User: The target is a PaaI family thioesterase from a Tissierellia bacterium: MDYNKLMDSRNNQKDFTNFLGIKTIKMSEGYAEGELKIKPEYYNSQGILHGGLLFTVADTIGGSAARSYGKQVVTVNANMEYLAAGENVETLYVYAKTLQHGNRISRYQVELYDQTKKLLATGNFTYYSTGREINV

The starting design is an 80-residue minibinder: STKREIPLGQAYSMAKGLDDQDLLYLARSILGDEARLAEAIDEPDGSRIRAFAARQNGREVTVTFVQDAAGRLVKAEVTD

A model of the two together, with the target as the first chain:
């Protein structure tokens, strides 16, 4: 698997994740890292990063880890734990790894940190492999 | 005990070809990592029933998956 081509394809698609600026910056088998530079629009009315934004970032990078096995995937379900308020965040750093990899169903742990290495959130994400190859 | 069907939305309705390991991992996504196979039934028509259970707050909670003869996931139900 050419992970550089996978990352380039992921990062250059005209889609929701690239609209937000989410980048996959490292990919290996069953593993991905991402980053997002924070914009003022990403905060809720209380000045805390929107929980839905954190979910979207986690799903994007969890999906990158899932796609590292070479198949198209769709999200089945996920759980998030929001552990600390995202205040004054400049950059989110995101880490996703495989927990379990079945033929069609796989599960991933995702962790989100700010620029000070403070853990903001964790998530468990479940994906279904459609069986379609990822062509890059 | 109570029963709650899991809505078979787009992601679940796309799911076909799930083997027993896939169903276990799906059950774990619902019940937690301690979920284990509790019942397996293979019907003569090729359909299959698989139930997975875990203990939650002192109670046994079960998720039951039904696959039709074509291997499509057609029902998921939580019972506690």
């Amino acid at each position: 698997m050419d992970y550089n081509k996978l990352m380039d394809s992921r990062n250059n698609q005209k889609d929701f994740t690239n609209f937000l600026g989410i980048k996959t910056i490292k990919m290996s088998e069953g593993y991905a890292e991402g980053e997002l530079k924070i914009k003022p629009e990403y905060y809720n009315s209380q000045g805390i990063l929107h929980g839905g934004l954190l979910f979207t970032v986690a799903d994007t990078i969890g999906g990158s880890a899932a796609r590292s096995y070479g198949k198209q995937v769709v999200t089945v379900n996920a759980n998030m734990e929001y552990l600390a308020a995202g205040e004054n965040v400049e950059t989110l750093y995101v880490y996703a790894k495989t927990l379990q990899h079945g033929n069609r169903i796989s599960r991933y742990q995702v962790e989100l940190y700010d620029q000070t290495k403070k853990l903001l959130a964790t998530g468990n994400f479940t994906y279904y492999s459609t069986g379609r190859e990822i062509n890059v | 005990s109570t029963k709650r069907e899991i809505p078979l939305g787009q992601a679940y309705s796309m799911a076909k070809g799930l083997d027993d390991q896939d169903l276990l991992y799906l059950a774990r996504s619902i019940l937690g990592d301690e979920a284990r196979l509790a019942e397996a039934i293979d019907e003569p028509d090729g359909s299959r029933i698989r139930a997975f259970a875990a203990r939650q707050n002192g109670r046994e909670v079960t998720v039951t998956f039904v696959q039709d003869a074509a291997g499509r996931l057609v029902k998921a139900e939580v019972t506690d």

Where do they meet?

Advisor: The site spans the target's strand residues Thr75, Val76, Asn77, Asn79, Gln100, His101, Ile105, Arg107, Thr126 and Tyr128, plus a loop made of Gly102, Asn103 and Arg104. The binder faces it with its first two helices and adjoining loops. All structures and binding effects here are computed, and none is measured.

User: What does R28K do to the starting design?

Advisor: It leaves the score about level. Arg28, in the binder's second helix, only grazes the target's Gln100 and Arg107. Lys28 packs against Arg107, but still puts one positive charge beside another, which may offset the closer fit.

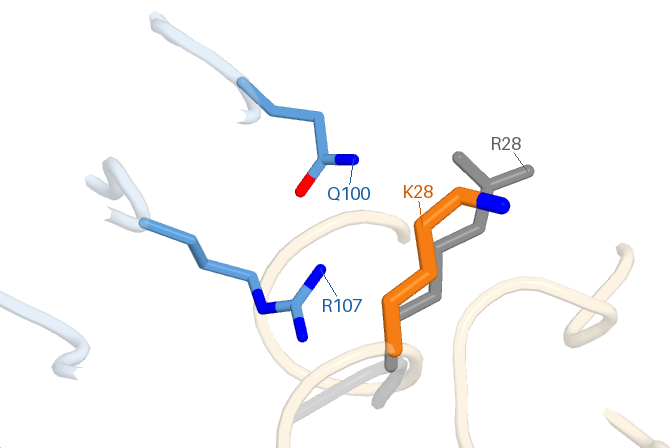
R28K beside the target's Gln100 and Arg107, with the old side chain gray, the new one orange and target residues blue. Throughout, dashed lines are the polar contacts of just the one model drawn; the text counts only contacts that most of the models share.

User: What about K16W, in the loop between those helices?

Advisor: It is predicted to impair binding severely. The binder's Lys16 makes a backbone hydrogen bond to the target's Tyr128, whereas the tryptophan variant has no reliable placement on the target. A bulky ring may disturb the loop, though no dependable structure shows how.

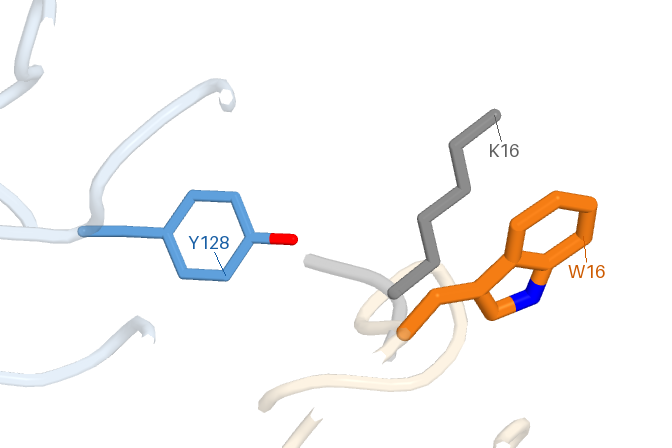
K16W with the target's Tyr128.

User: And A15M, in the same loop?

Advisor: This variant is superior by the score and becomes the current lead. The binder's Ala15 rests against the target's Tyr128; Met15 keeps that contact and also reaches Val76. The longer, flexible side chain probably covers hydrophobic surface that alanine leaves open.

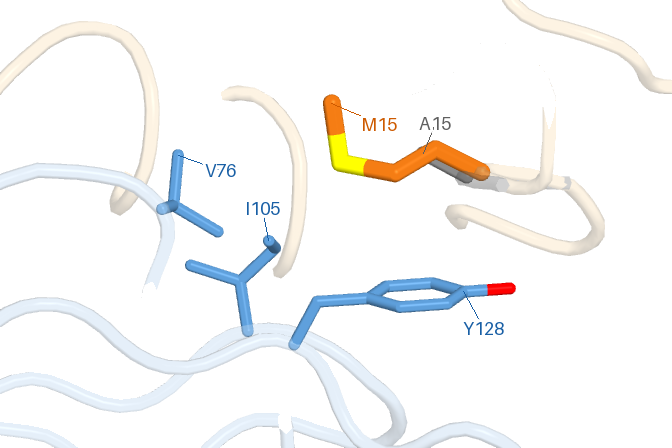
A15M among the target's Val76, Ile105 and Tyr128.

User: With Met15 carried forward, how does L8I fare?

Advisor: Predicted binding is essentially unchanged. Neither leucine nor isoleucine at this binder loop position holds a lasting contact with the target, so Leu8 stays.

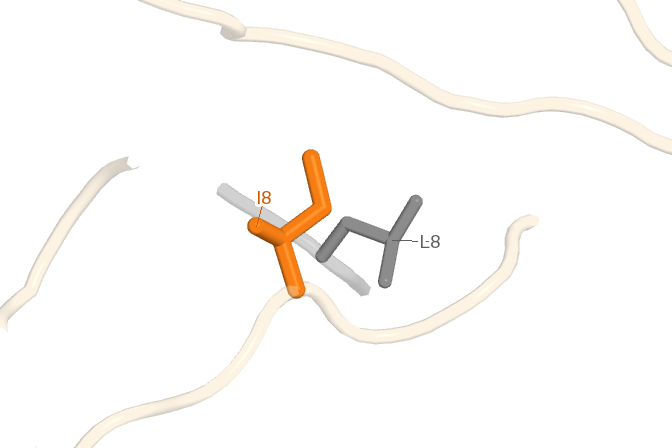
L8I, with no target residue close enough to draw.

User: What does R28K do alongside Met15?

Advisor: It ties with the current lead and is not kept. Here the binder's lysine, like the arginine it replaces, only brushes the target's Gln100 and Arg107, leaving both the charge and the loose fit as they are.

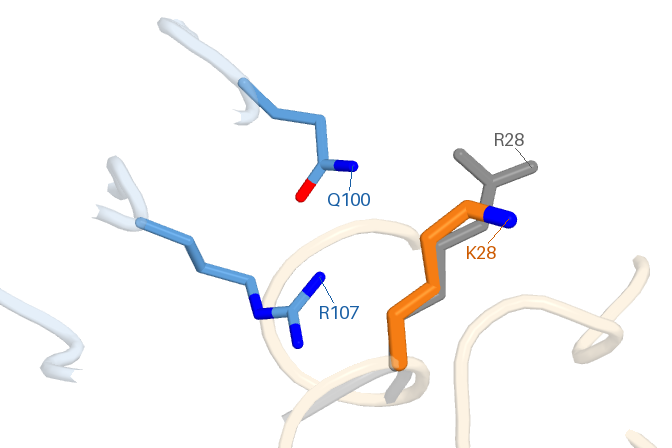
R28K near the target's Gln100 and Arg107.

User: How about D22N, in the second helix?

Advisor: It is far inferior by the score. The binder's Asp22 packs against the target's Asn103, Arg104 and Ile105 and hydrogen-bonds to their backbone. Asn22 still bonds to Asn103, but loses the backbone bond and packing there. Elsewhere, the binder's Lys16 and Leu18 lose their contacts with Tyr128, while Met15 picks up Ile105. A charged carboxylate probably suits this run of backbone NH groups better than a neutral amide does.

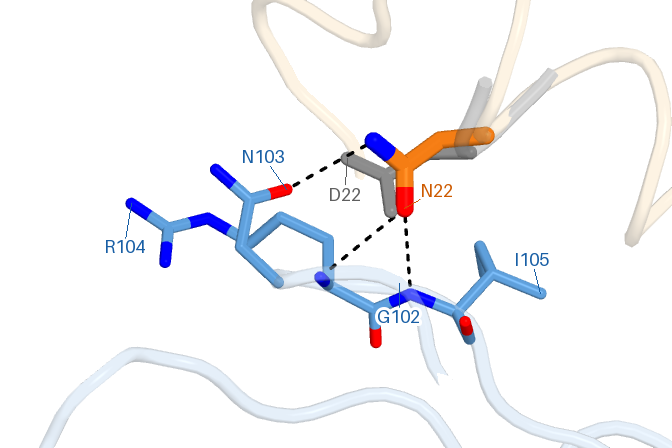
D22N against the target's Gly102, Asn103, Arg104 and Ile105.

User: What happens with L18A?

Advisor: The prediction is a large loss of binding. Leu18, in the binder's connecting loop, nestles against the target's Arg104, Ile105 and Tyr128, while Ala18 scarcely reaches Arg104. The binder's Met15 gains contact with Ile105, but that apparently cannot replace the hydrophobic filling that leucine provides.

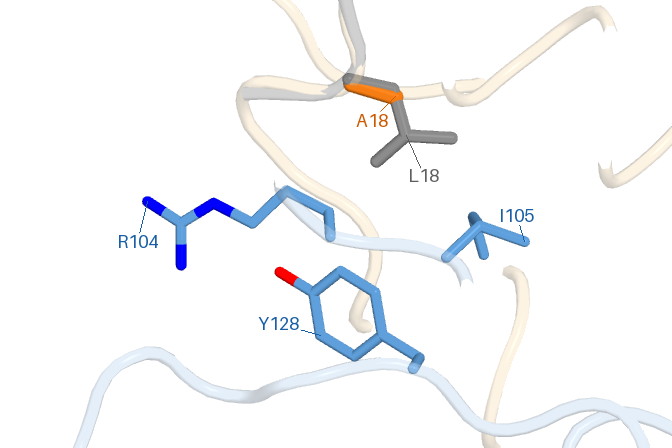
L18A with the target's Arg104, Ile105 and Tyr128.

User: And D22Y?

Advisor: By the score, it falls far below the current lead. The binder's Asp22 fits closely against the backbone of the target's Asn103 through Ile105; with tyrosine, the predictions settle on no trustworthy arrangement. A large neutral ring is presumably a poor substitute for a compact carboxylate.

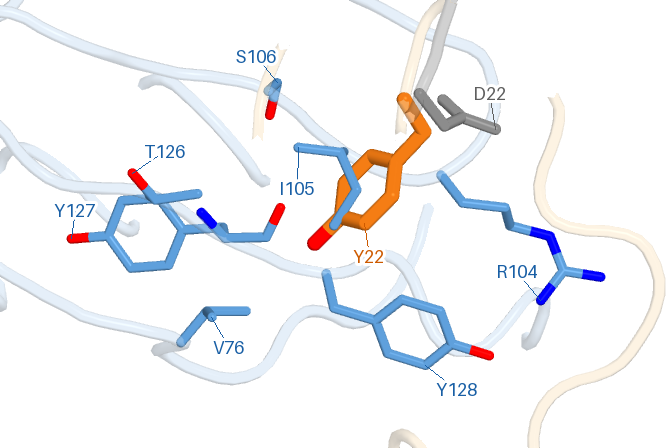
D22Y laid onto the earlier design's pose, with the target's Val76, Arg104, Ile105, Ser106, Thr126, Tyr127 and Tyr128.

User: What does Y12M do in the first helix?

Advisor: It makes no appreciable difference to the score. The binder's Tyr12 leans on the target's Val76, and so does Met12, suggesting that this hydrophobic contact does not require a ring. Tyr12 remains.

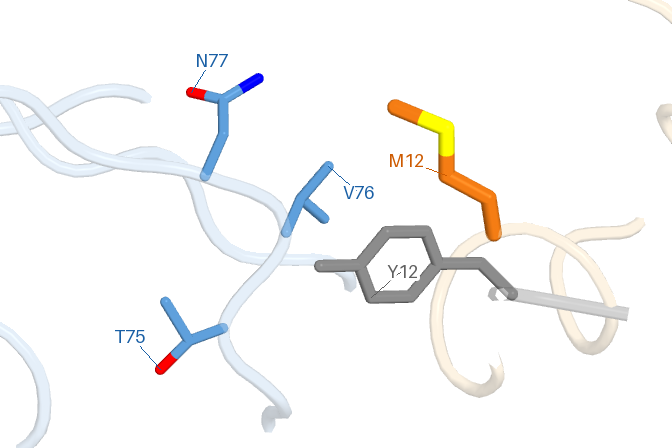
Y12M near the target's Thr75, Val76 and Asn77.

User: How does K16R compare?

Advisor: The score is about even, and Lys16 stays. The binder's Arg16 preserves the backbone hydrogen bond to the target's Tyr128. Given the tryptophan result, the side chain does seem to matter, with long, flexible, positive ones interchangeable.

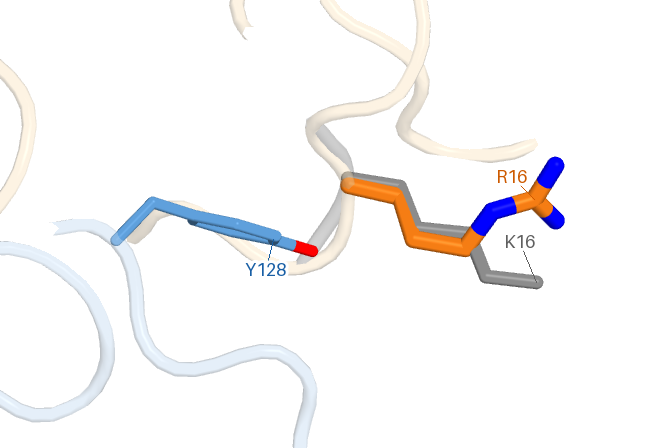
K16R beside the target's Tyr128.

User: What about D22E?

Advisor: It is predicted to impair binding greatly. Like Asp22, the binder's Glu22 packs against the target's Asn103, Arg104 and Ile105 and bonds to their backbone. It also touches Gly102, and the binder's Met15 reaches Ile105. Those contacts do not explain the loss. Perhaps the extra methylene strains the fit; together with asparagine and tyrosine, this suggests that both aspartate's charge and its length matter.

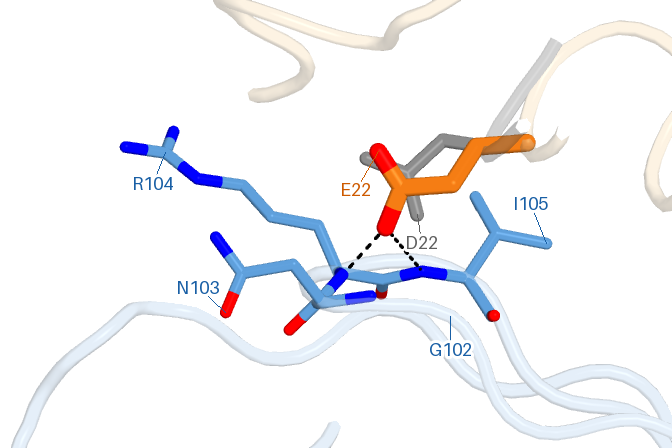
D22E against the target's Gly102, Asn103, Arg104 and Ile105.

User: And M15W?

Advisor: That variant is much inferior by the score. The binder's Met15 lies against the target's Val76 and Tyr128, but Trp15 yields no dependable model of the complex. The space probably has room for more than alanine, yet not for a rigid double ring.

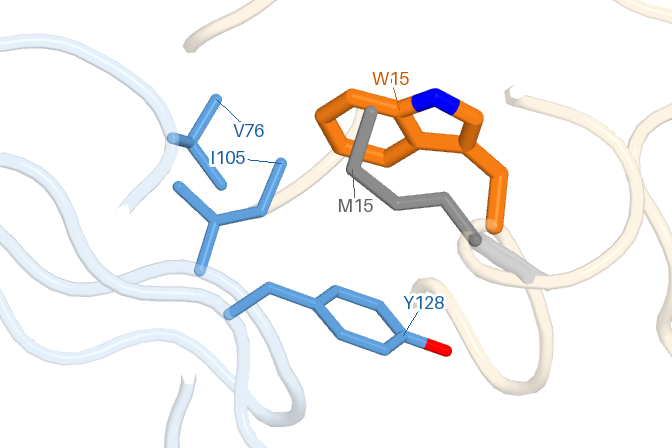
M15W among the target's Val76, Ile105 and Tyr128.

User: What is the effect of L26I, in the second helix?

Advisor: It is predicted to impair binding, so Leu26 stays. Both binder side chains pack against the target's Ile105, leaving the cause unclear. Isoleucine branches closer to the backbone, which may suit the helix or the local fit less well.

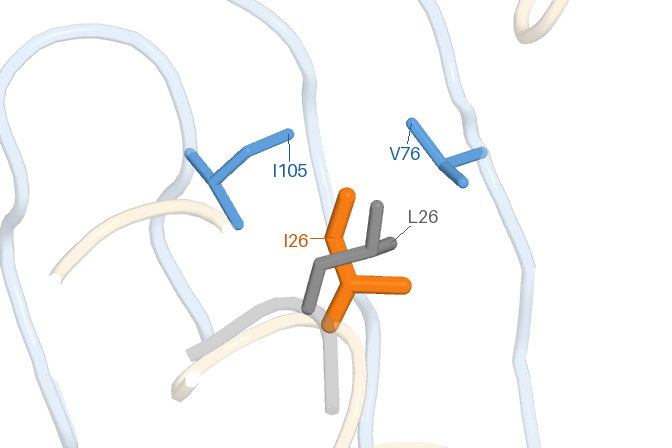
L26I with the target's Val76 and Ile105.

User: How does Q21T fare?

Advisor: Predicted binding holds steady, and the current lead stands. Gln21, in the binder's second helix, just skims the target's His101 and Gly102. The shorter Thr21 has no persistent target contact, so that glancing touch seems dispensable.

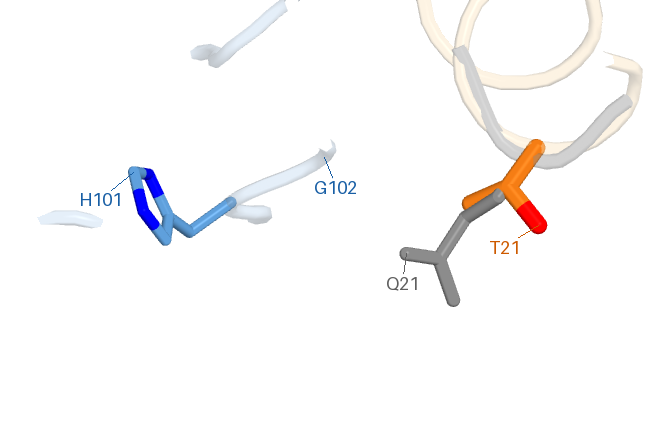
Q21T near the target's His101 and Gly102.

User: What about Y25F, a turn along that helix?

Advisor: The two are comparable by the score, and Tyr25 is retained. Either ring on the binder lies across the target's Gln100, His101, Gly102 and Ile105. The hydroxyl appears to add little.

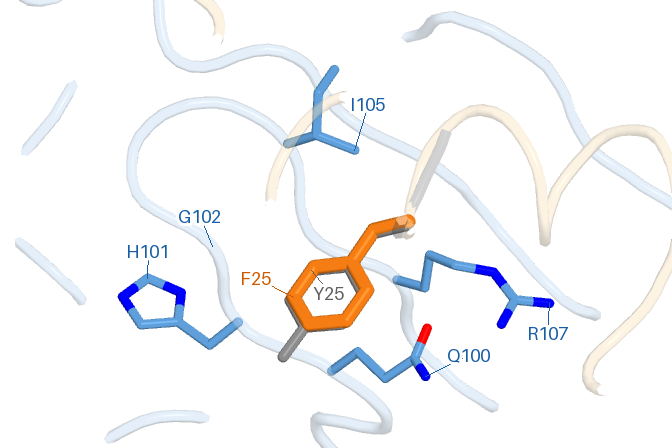
Y25F with the target's Gln100, His101, Gly102, Ile105 and Arg107.

User: And M14I, in the first helix?

Advisor: It has no real effect on the score and is not adopted. The binder's Met14 and Ile14 make the same backbone hydrogen bond to the target's Tyr128, which likely explains why the side chains can be exchanged.

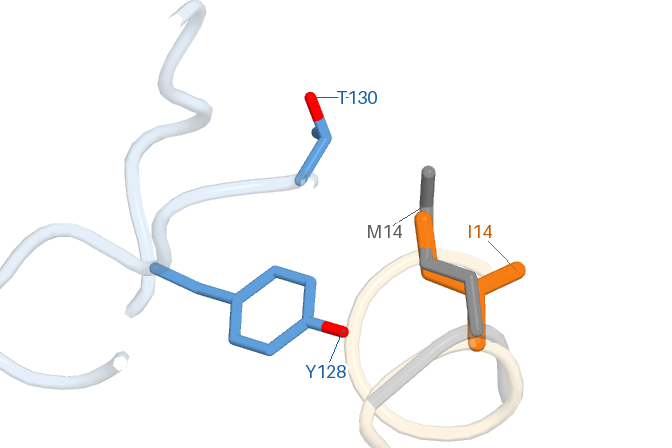
M14I near the target's Tyr128 and Thr130.

User: What does Y25E do?

Advisor: This replacement is inferior by the score. The binder's Glu25 keeps tyrosine's contacts with the target's Gln100 and Ile105 and forms a salt bridge with Arg107, but gives up His101 and Gly102. The binder's Arg28 also ends up near the like-charged Arg107. Since phenylalanine is tolerated, broad ring packing seems worth more here than the new charge pair.

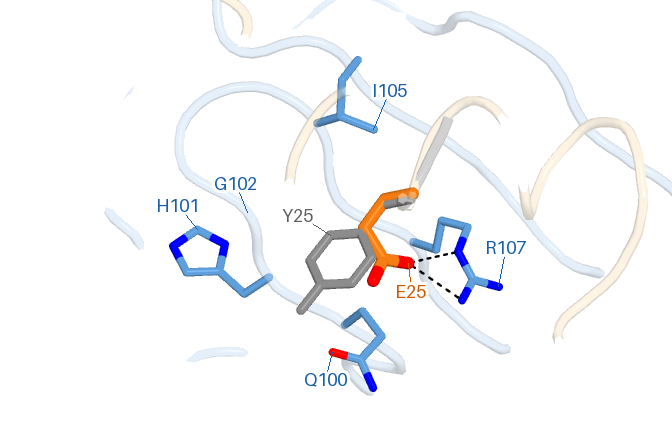
Y25E with the target's Gln100, His101, Gly102, Ile105 and Arg107.

User: How about R28M?

Advisor: It is predicted to improve binding and becomes the current lead. Where the binder's Arg28 only grazes the target's Gln100 and Arg107, Met28 packs against Arg107. Lysine brings no gain even when it packs there, so the likely benefit is nonpolar contact without charge repulsion.

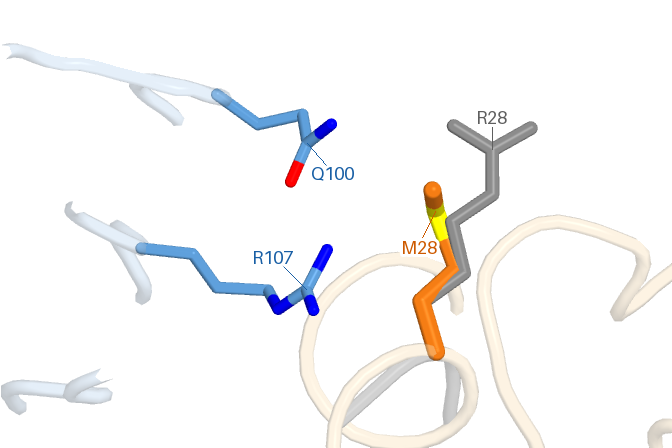
R28M beside the target's Gln100 and Arg107.

User: Which design is best overall?

Advisor: The one carrying A15M and R28M, which is far superior to the start by the score and has a confidently predicted interface. Its sequence is: STKREIPLGQAYSMMKGLDDQDLLYLAMSILGDEARLAEAIDEPDGSRIRAFAARQNGREVTVTFVQDAAGRLVKAEVTD

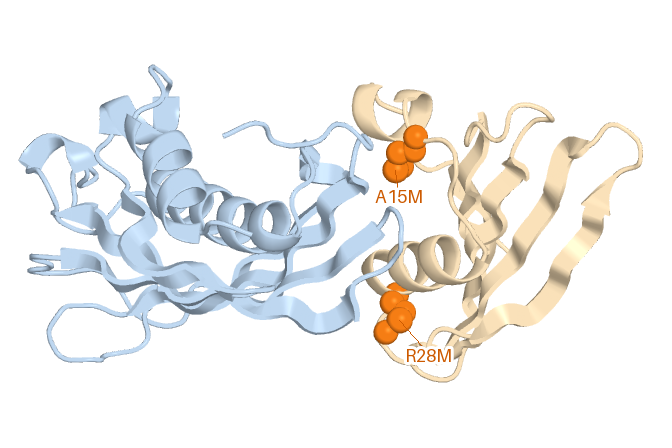
The final complex, with the target pale blue, the binder pale orange and side chains that differ from the start as orange spheres.

User: What does this target want from a binder?

Advisor: The predictions favor aspartate at binder position 22, hydrogen-bonded to the backbone of the target's Asn103, Arg104 and Ile105. Around it, they favor hydrophobic packing: leucine at 18 against Arg104, Ile105 and Tyr128, methionine at 15 across Val76 and Tyr128, and an aromatic ring at 25 over Gln100 through Gly102 and Ile105. Uncharged methionine is preferred at 28, beside Arg107, and leucine over isoleucine at 26.

The final model also has hydrogen bonds from the binder's Tyr12 and Ser29 to the target's Asn77 and from the binder's Asp19 to Asn103, plus a salt bridge from the binder's Asp33 to Arg107. No variant tests positions 19, 29 or 33. Binder positions 8, 12, 14 and 21 tolerate the replacements tried, and 16 accepts lysine or arginine.

The predictions argue against tryptophan at binder positions 15 or 16, shrinking Leu18 to alanine, trading the ring at 25 for glutamate, and altering Asp22, even to its close relatives asparagine and glutamate.